# Shaping a minibinder against a UPF0235 protein

The target is DCW68_06425, a UPF0235 family protein from Alphaproteobacteria. Its binding site is a stretch of β-strands and the loops around them, where hydrophobic side chains lie among charged ones.

Target sequence: MMFTPTNNGLRFMVKLTPKGRKNALCGTISSPEGGEILKASVTAAPEDGKANEALIRLLSDSWDIPRATFCLTSGATSRLKGLFISGNPQALIGQAEGWPKISPGSKRK

The starting design is an 88-residue minibinder: SNKVSVPTYVEWFVNESVEDYDLPDGPEDKKRFAKLFLKHYKLFVKGKLDKAETRRDFQKLFPDISESNLSELMNDVFGMMALIKERQ

Backbone model:
Amino acid sequence: MMFTPTNNGLRFMVKLTPKGRKNALCGTISSPEGGEILKASVTAAPEDGKANEALIRLLSDSWDIPRATFCLTSGATSRLKGLFISGNPQALIGQAEGWPKISPGSKRK
Amino acid sequence: SNKVSVPTYVEWFVNESVEDYDLPDGPEDKKRFAKLFLKHYKLFVKGKLDKAETRRDFQKLFPDISESNLSELMNDVFGMMALIKERQ
Repeated sequence: MMFTPTNNGLRFMVKLTPKGRKNALCGTISSPEGGEILKASVTAAPEDGKANEALIRLLSDSWDIPRATFCLTSGATSRLKGLFISGNPQALIGQAEGWPKISPGSKRK
Repeated sequence: SNKVSVPTYVEWFVNESVEDYDLPDGPEDKKRFAKLFLKHYKLFVKGKLDKAETRRDFQKLFPDISESNLSELMNDVFGMMALIKERQ
């Protein structure tokens, strides 16, 4: 499972590629700890938190969730990042079933 | 309760890094990467990590890596070391 429910929302992990060719969700990979890690790419450079800001925008747009509900919890300078979505965890889990993990037209042939 | 072993994290990290940075990915290349990571991880656990020496060692292992990619790889290496240590 990609999402871990808490009392105040959902936690999840993202592997982010900065300076990529497009802003896109790129599927999932297996975590060494079990479960799944979301893959994403952004065109923004990693410096000064720009890639982190772009990641939050991409997630917000892709899942139709306000940017303010996302919080980066770990990995400010690492490609492997911890994130948190605030809200009712049972409602969020229900919504998460509809959240895409691959952006339209993100794959390369 | 079920701890993931250090070698399991290292194998995962090596496989992801060779793909992400287009590094040499033969079996012997991956063994050298893992060995170098473990060398510096052991120093990290003992509080003896020298980040500049780590960077120099990885640059020697990957002589064709760009400075930008090397800096990103080093951030990932140090982040992964901290993650592994926390989970032990």

The binder meets the site mainly through helices 1 and 4. At one end, its V4, Y9, W12 and R87 gather around the target loop carrying P32 and E33. At the other, its E16, D20, Y21 and D76 face the target's basic pair, K15 and R79.

All structures here are predicted, and every effect on binding is judged from those models rather than measured. Each trial makes a mutation in the binder and compares the result with the parent sequence, meaning the best design so far.

## Helix 1 along the site

Trial 1. With Y21->L in place, the target is predicted to be engaged about as well as by the parent sequence. The tyrosine rests against target R79, whereas leucine only grazes it. That ring contact seems to contribute little in the starting design, and Y21 stays.

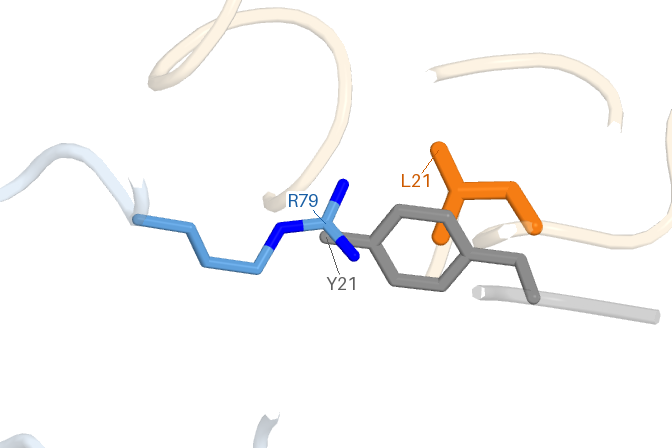
Y21->L beside target R79, with the old side chain in gray, the new one in orange and target residues in blue. Only one of the repeated predictions is pictured each time, with dashes for its possible hydrogen bonds; the description keeps to bonds found in a majority of the models.

Trial 2. For W12->S, the computed call is that binding is sharply down. W12 lies against target P32 and I37 and hydrogen bonds to the backbone of target S30. With serine, the binder cannot be placed on the target reliably. Tryptophan offers a broad nonpolar face and a hydrogen-bond donor in one side chain, and serine is probably too small to stand in for either. W12 is kept.

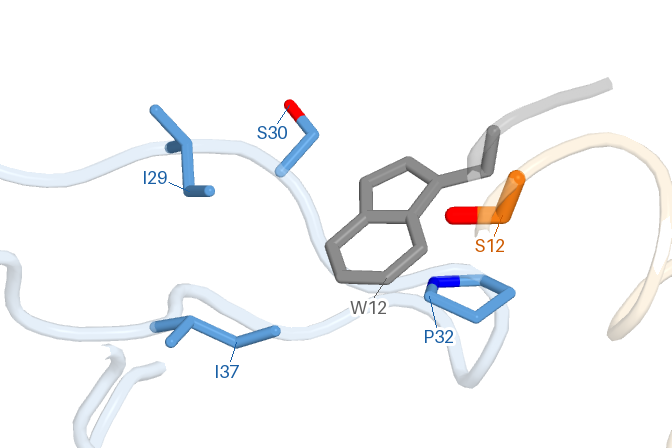
W12->S with target I29, S30, P32 and I37.

Trial 3. What Y21->F does to predicted binding is leave it about as is. Phenylalanine leans on target R79 just as tyrosine does, which suggests that the hydroxyl is dispensable at this stage. The parent sequence is unchanged.

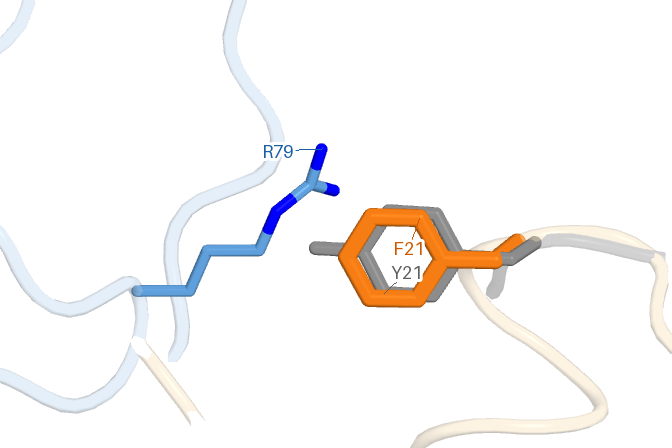
Y21->F beside target R79.

Trial 4. Y9->T is expected to weaken binding. Y9 covers target P32 and E33 and hydrogen bonds to the glutamate, while the threonine variant yields no trustworthy bound arrangement. Threonine has a hydroxyl too, but it probably lacks the reach and flat surface needed to cover this loop. The mutation is dropped.

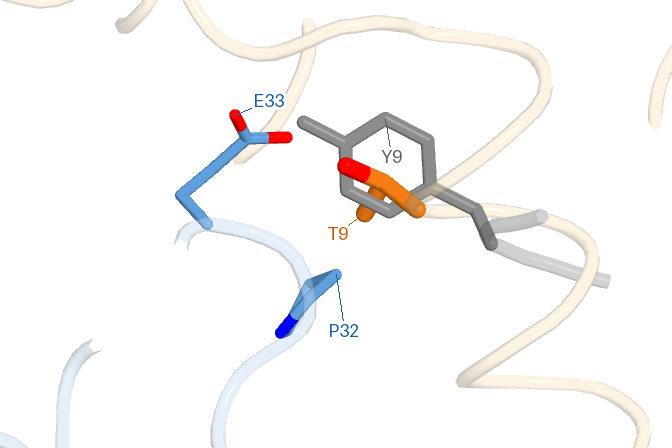
Y9->T with target P32 and E33.

## The P32 loop and the binder's periphery

Trial 5. K85->R, when placed in the parent sequence, favorably shifts predicted binding. Neither residue at this helix 4 position makes a lasting contact with the target, so the contacts do not explain the gain. R85 is carried forward.

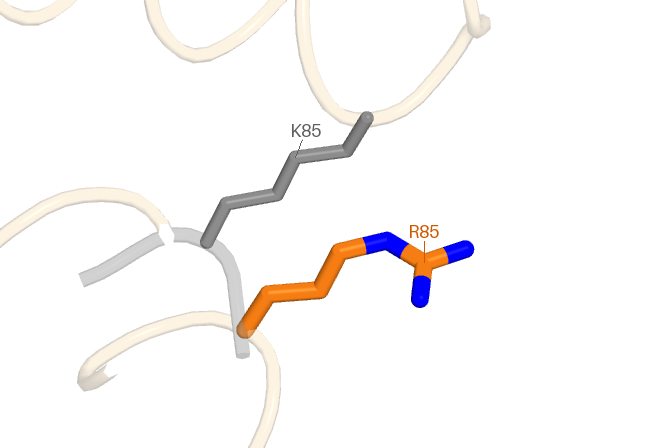
K85->R, with no target residue close enough to be drawn.

Trial 6. With Y9->W in place, the modelled binder engages the target far better than the parent sequence does. Tryptophan still covers target P32 and E33, although the hydrogen bond to E33 is lost. Across the interface, binder E72 gains a salt bridge with target R79.

Aromatic rings stack well against proline, and the order of preference here, tryptophan over tyrosine over threonine, suggests that ring surface matters more than the hydroxyl. The new salt bridge may share the credit. W9 joins R85 in the parent sequence.

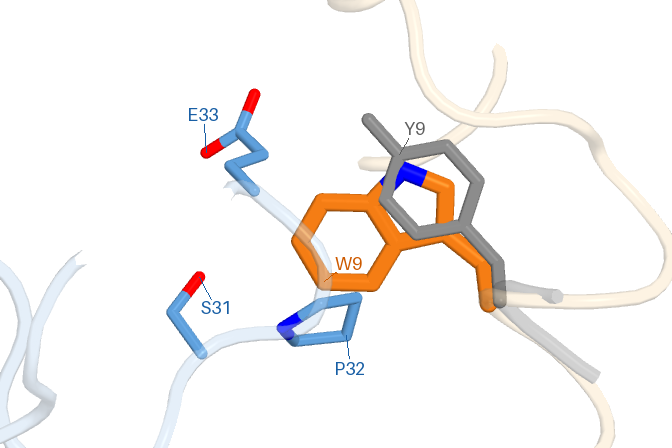
Y9->W with target S31, P32 and E33.

Trial 7. The prediction for E11->A is that binding is essentially flat. Although it adjoins W12 in helix 1, position 11 has no sustained contact with the target as either glutamate or alanine, which fits the indifference. E11 remains.

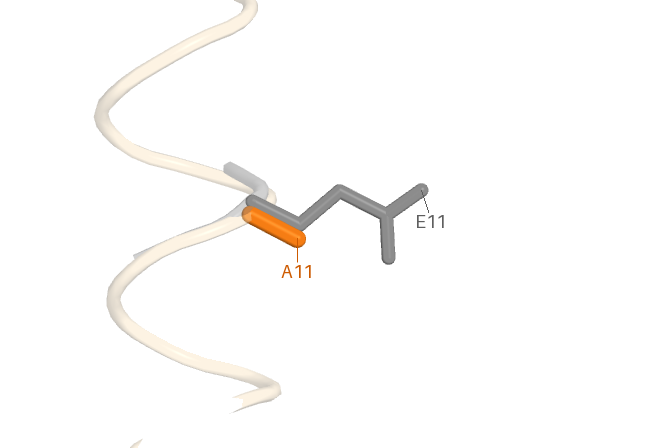
E11->A, with no target residue near enough to show.

## The basic patch at K15 and R79

Trial 8. What D76->Y does to computed binding is weaken it greatly. From helix 4, D76 sits against target R79 and hydrogen bonds to its backbone. Tyrosine keeps the touch but loses the bond. A short carboxylate is well suited to accepting a hydrogen bond from a loop's backbone, and a bulky ring apparently cannot take over that job. D76 is retained.

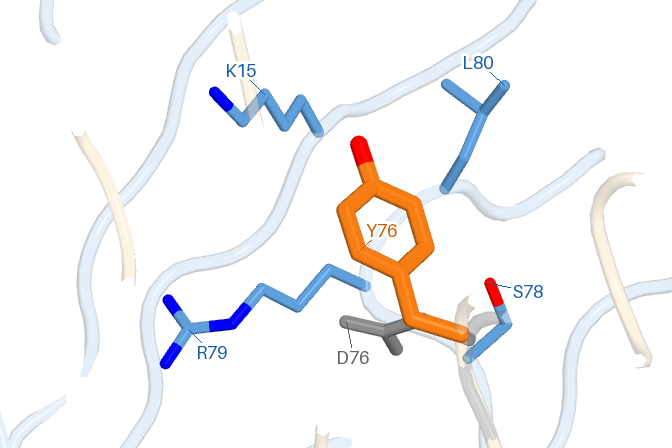
D76->Y with target K15, S78, R79 and L80.

Trial 9. D76->F is expected to weaken binding, though less severely. Phenylalanine also gives up the backbone hydrogen bond, and merely brushes target S78, R79 and L80. A salt bridge between binder D20 and target R79, present in the starting design but absent from this parent, returns and may soften the loss. Both aromatic variants point to the value of a small acidic residue here, so D76 stays.

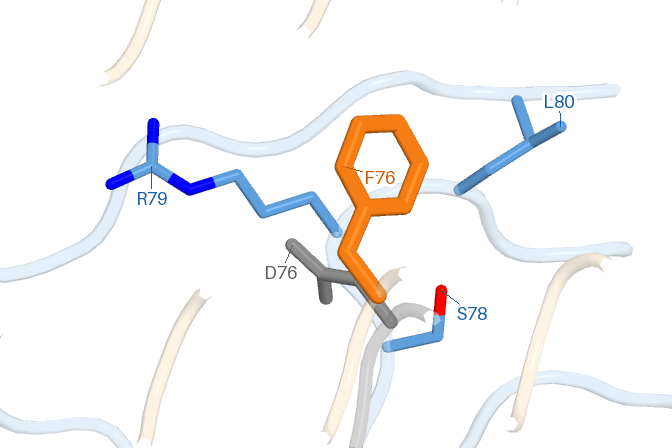
D76->F with target S78, R79 and L80.

Trial 10. D20->Q, when placed in the parent sequence, shifts predicted binding very unfavorably. D20, on helix 1, forms a salt bridge with target K15 and nestles against target R79. Neutral glutamine keeps the R79 contact but cannot form the salt bridge. The lost charge pair is a plausible part of the cost, and the longer side chain may be another. The mutation is discarded.

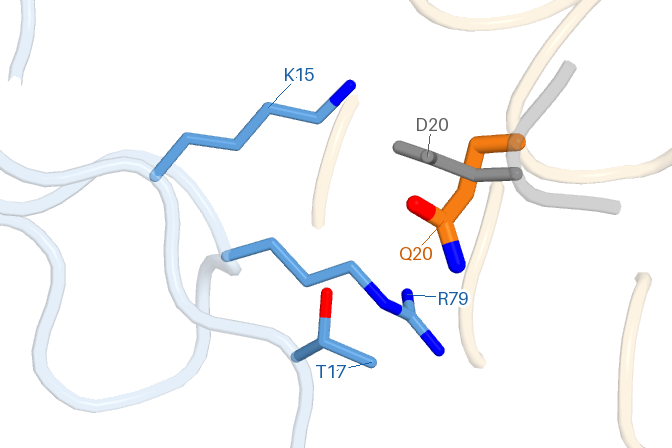
D20->Q with target K15, T17 and R79.

Trial 11. With D20->R in place, the target is predicted to be engaged far worse than by the parent sequence. Where aspartate pairs with target K15, arginine brings a long, positive side chain toward both K15 and R79, and the model no longer settles on a dependable complex. Repulsion and crowding are both likely contributors. D20 is kept.

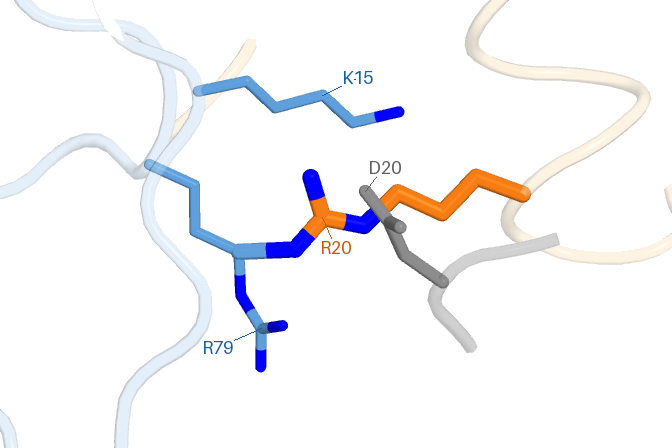
D20->R with target K15 and R79.

## Between E33 and R79

Trial 12. The modelled call for R87->Y is that binding is steeply down. Near the end of helix 4, R87 lies against target E33 and forms a salt bridge with it. Tyrosine contacts target M13 instead. The neighborhood rearranges as well: binder T8 settles against target P32 and binder W9 hydrogen bonds to target E33, while binder V4 loses P32. These new contacts do not compensate, which suggests that E33 is best met by a positive partner. R87 stays.

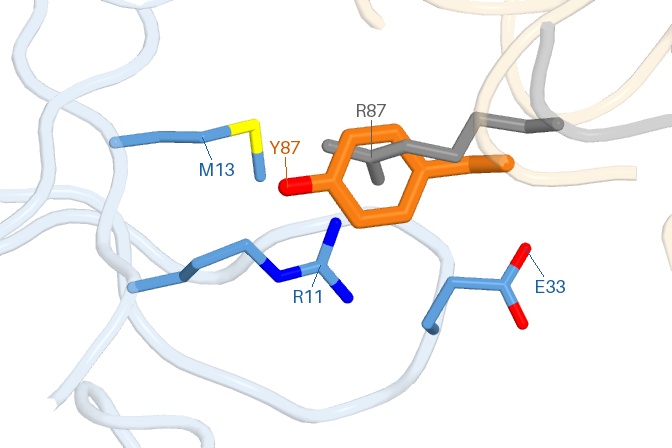
R87->Y with target R11, M13 and E33.

Trial 13. What D20->E does to predicted binding is weaken it markedly. Glutamate preserves the salt bridge with target K15 and the contact with target R79, and adds a salt bridge to R79. That arginine also gains a salt bridge with binder D76 but loses the one with binder E72.

The contacts alone hardly account for so large a drop, but they show that negative charge is not sufficient. Glutamine, arginine and glutamate are all longer than aspartate, so the position may need a short reach as well. D20 remains.

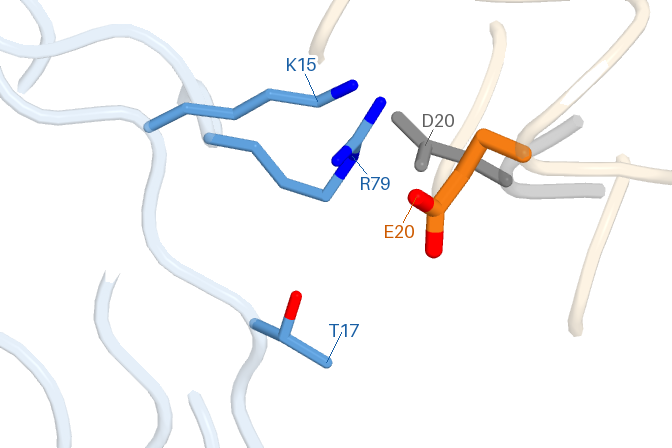
D20->E with target K15, T17 and R79.

Trial 14. T8->F is expected to weaken binding considerably. Threonine only skims target P32, whereas phenylalanine makes fuller contact, so the contacts leave the loss unexplained. One possibility is that a further ring crowds a proline already covered by binder V4, W9 and W12. T8 is retained.

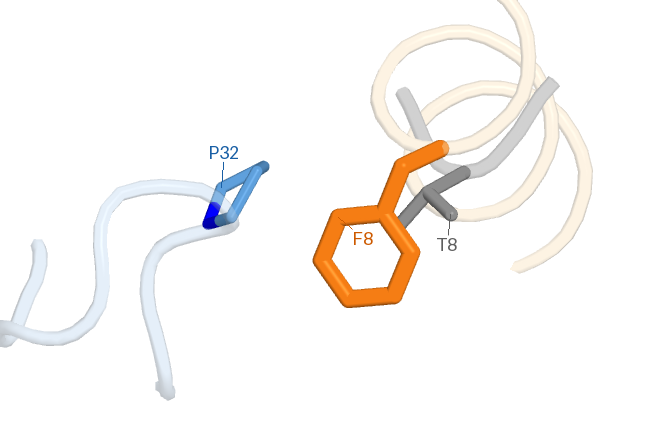
T8->F beside target P32.

## Around R79 and L80

Trial 15. Y21->L, when placed in the parent sequence that now carries W9 and R85, shifts computed binding strongly for the worse. Here tyrosine only grazes target R79, and leucine sits more closely against it. Binder D20 trades its close packing with R79 for a salt bridge, and binder E72 moves up against the same arginine.

No single change clearly explains the loss, though the arrangement around R79 may be sensitive to disturbance. The same mutation was neutral in trial 1, so a tolerance seen in one background needs checking again in the next. Y21 stays.

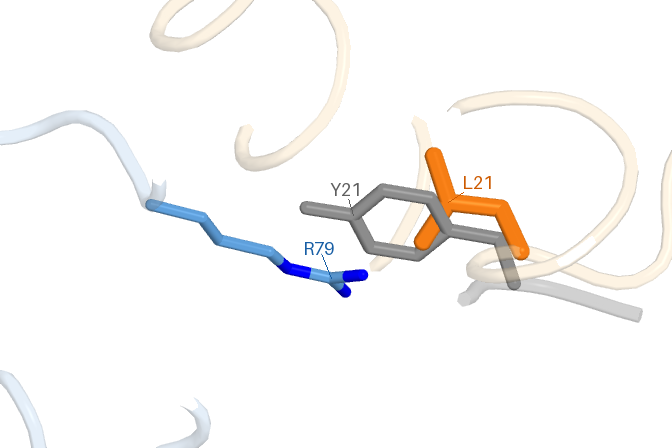
Y21->L in the later parent sequence, beside target R79.

Trial 16. With E72->D in place, the modelled binder engages the target much less well than the parent sequence does. E72 reaches from helix 4 to form a salt bridge with target R79, while aspartate holds no lasting target contact. The charge is the same, so the shorter side chain probably just falls short. Position 20 favors the shorter acid and position 72 the longer one. E72 is kept.

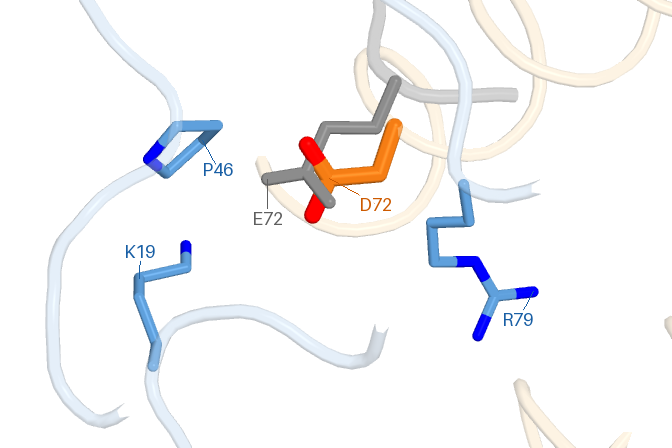
E72->D with target K19, P46 and R79.

Trial 17. For Y21->E, the forecast is that binding is far down. An acid near target R79 might seem a natural match, but glutamate loses even the tyrosine's light touch, and binder D20 no longer rests against R79. As with leucine in this parent, the D20 contact suffers, hinting that the ring now helps to organize its neighbors. Y21 remains.

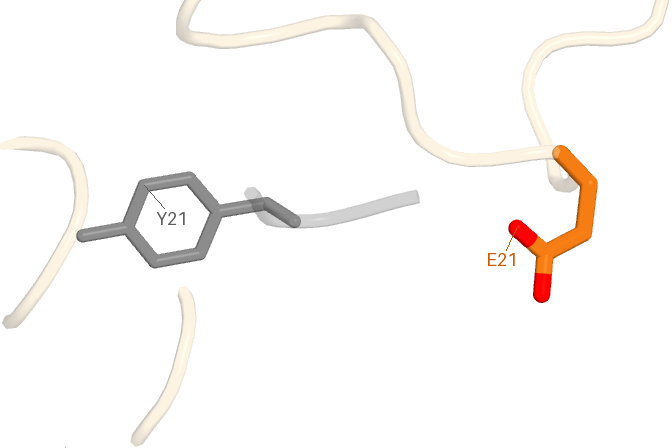
Y21->E, with the old binder laid onto the new pose and no target residue close enough to be drawn.

Trial 18. What L83->R does to predicted binding is strengthen it. From helix 4, leucine makes only glancing contact with target M13 and L80. Arginine lies against both and adds a hydrogen bond to target S74. Its long aliphatic stem can cover nonpolar residues while its tip reaches a polar partner, which probably suits this mixed strand surface. R83 is carried forward.

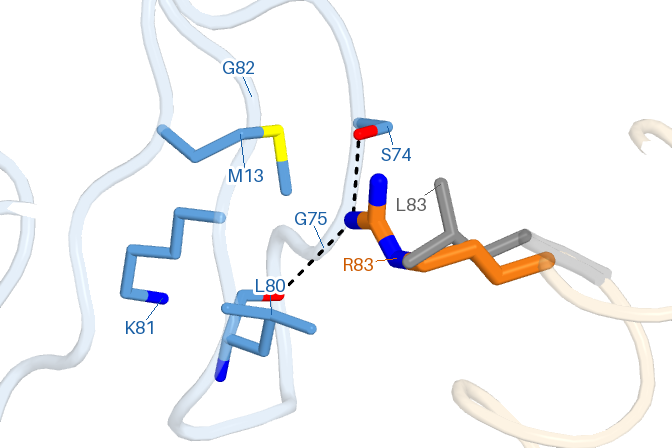
L83->R with target M13, S74, L80 and the neighboring G75, K81 and G82.

## The assembled interface

The best design overall is the starting sequence with Y9->W + L83->R + K85->R. It is predicted to bind far better than the start, and its interface is modelled with confidence.

Final sequence: SNKVSVPTWVEWFVNESVEDYDLPDGPEDKKRFAKLFLKHYKLFVKGKLDKAETRRDFQKLFPDISESNLSELMNDVFGMMARIRERQ

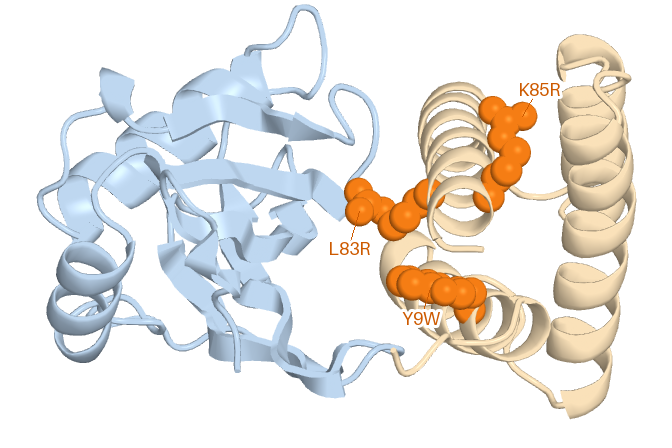
The final complex, with the target in pale blue, the binder in pale orange and the side chains that differ from the start as orange spheres.

## What this target wants from a binder

Around target P32, the predictions favor large aromatic side chains at binder positions 9 and 12. W9 covers target P32 and E33, while W12 spans target P32, I37 and L80 and hydrogen bonds to the S30 backbone. Target E33 is best served by the positive charge of binder R87.

At the basic patch, they favor acids of the right length: aspartate at 20 for target K15, aspartate at 76 for the backbone and side chain of target R79, and glutamate at 72, which in the final model bridges to target K19 and R79. Binder E16 also pairs with K15, though it was never varied. Tyrosine is the safest choice at 21, where it ends up hydrogen bonded to R79.

On the strands, the models prefer arginine at 83, reaching target M13, L80 and S74. They also prefer arginine at 85, for no reason visible in the contacts.

The predictions argue against small residues at 9 or 12, aromatic rings at 8, 76 or 87, longer side chains at 20, a shorter acid at 72, and leucine or glutamate at 21 once W9 and R85 are present.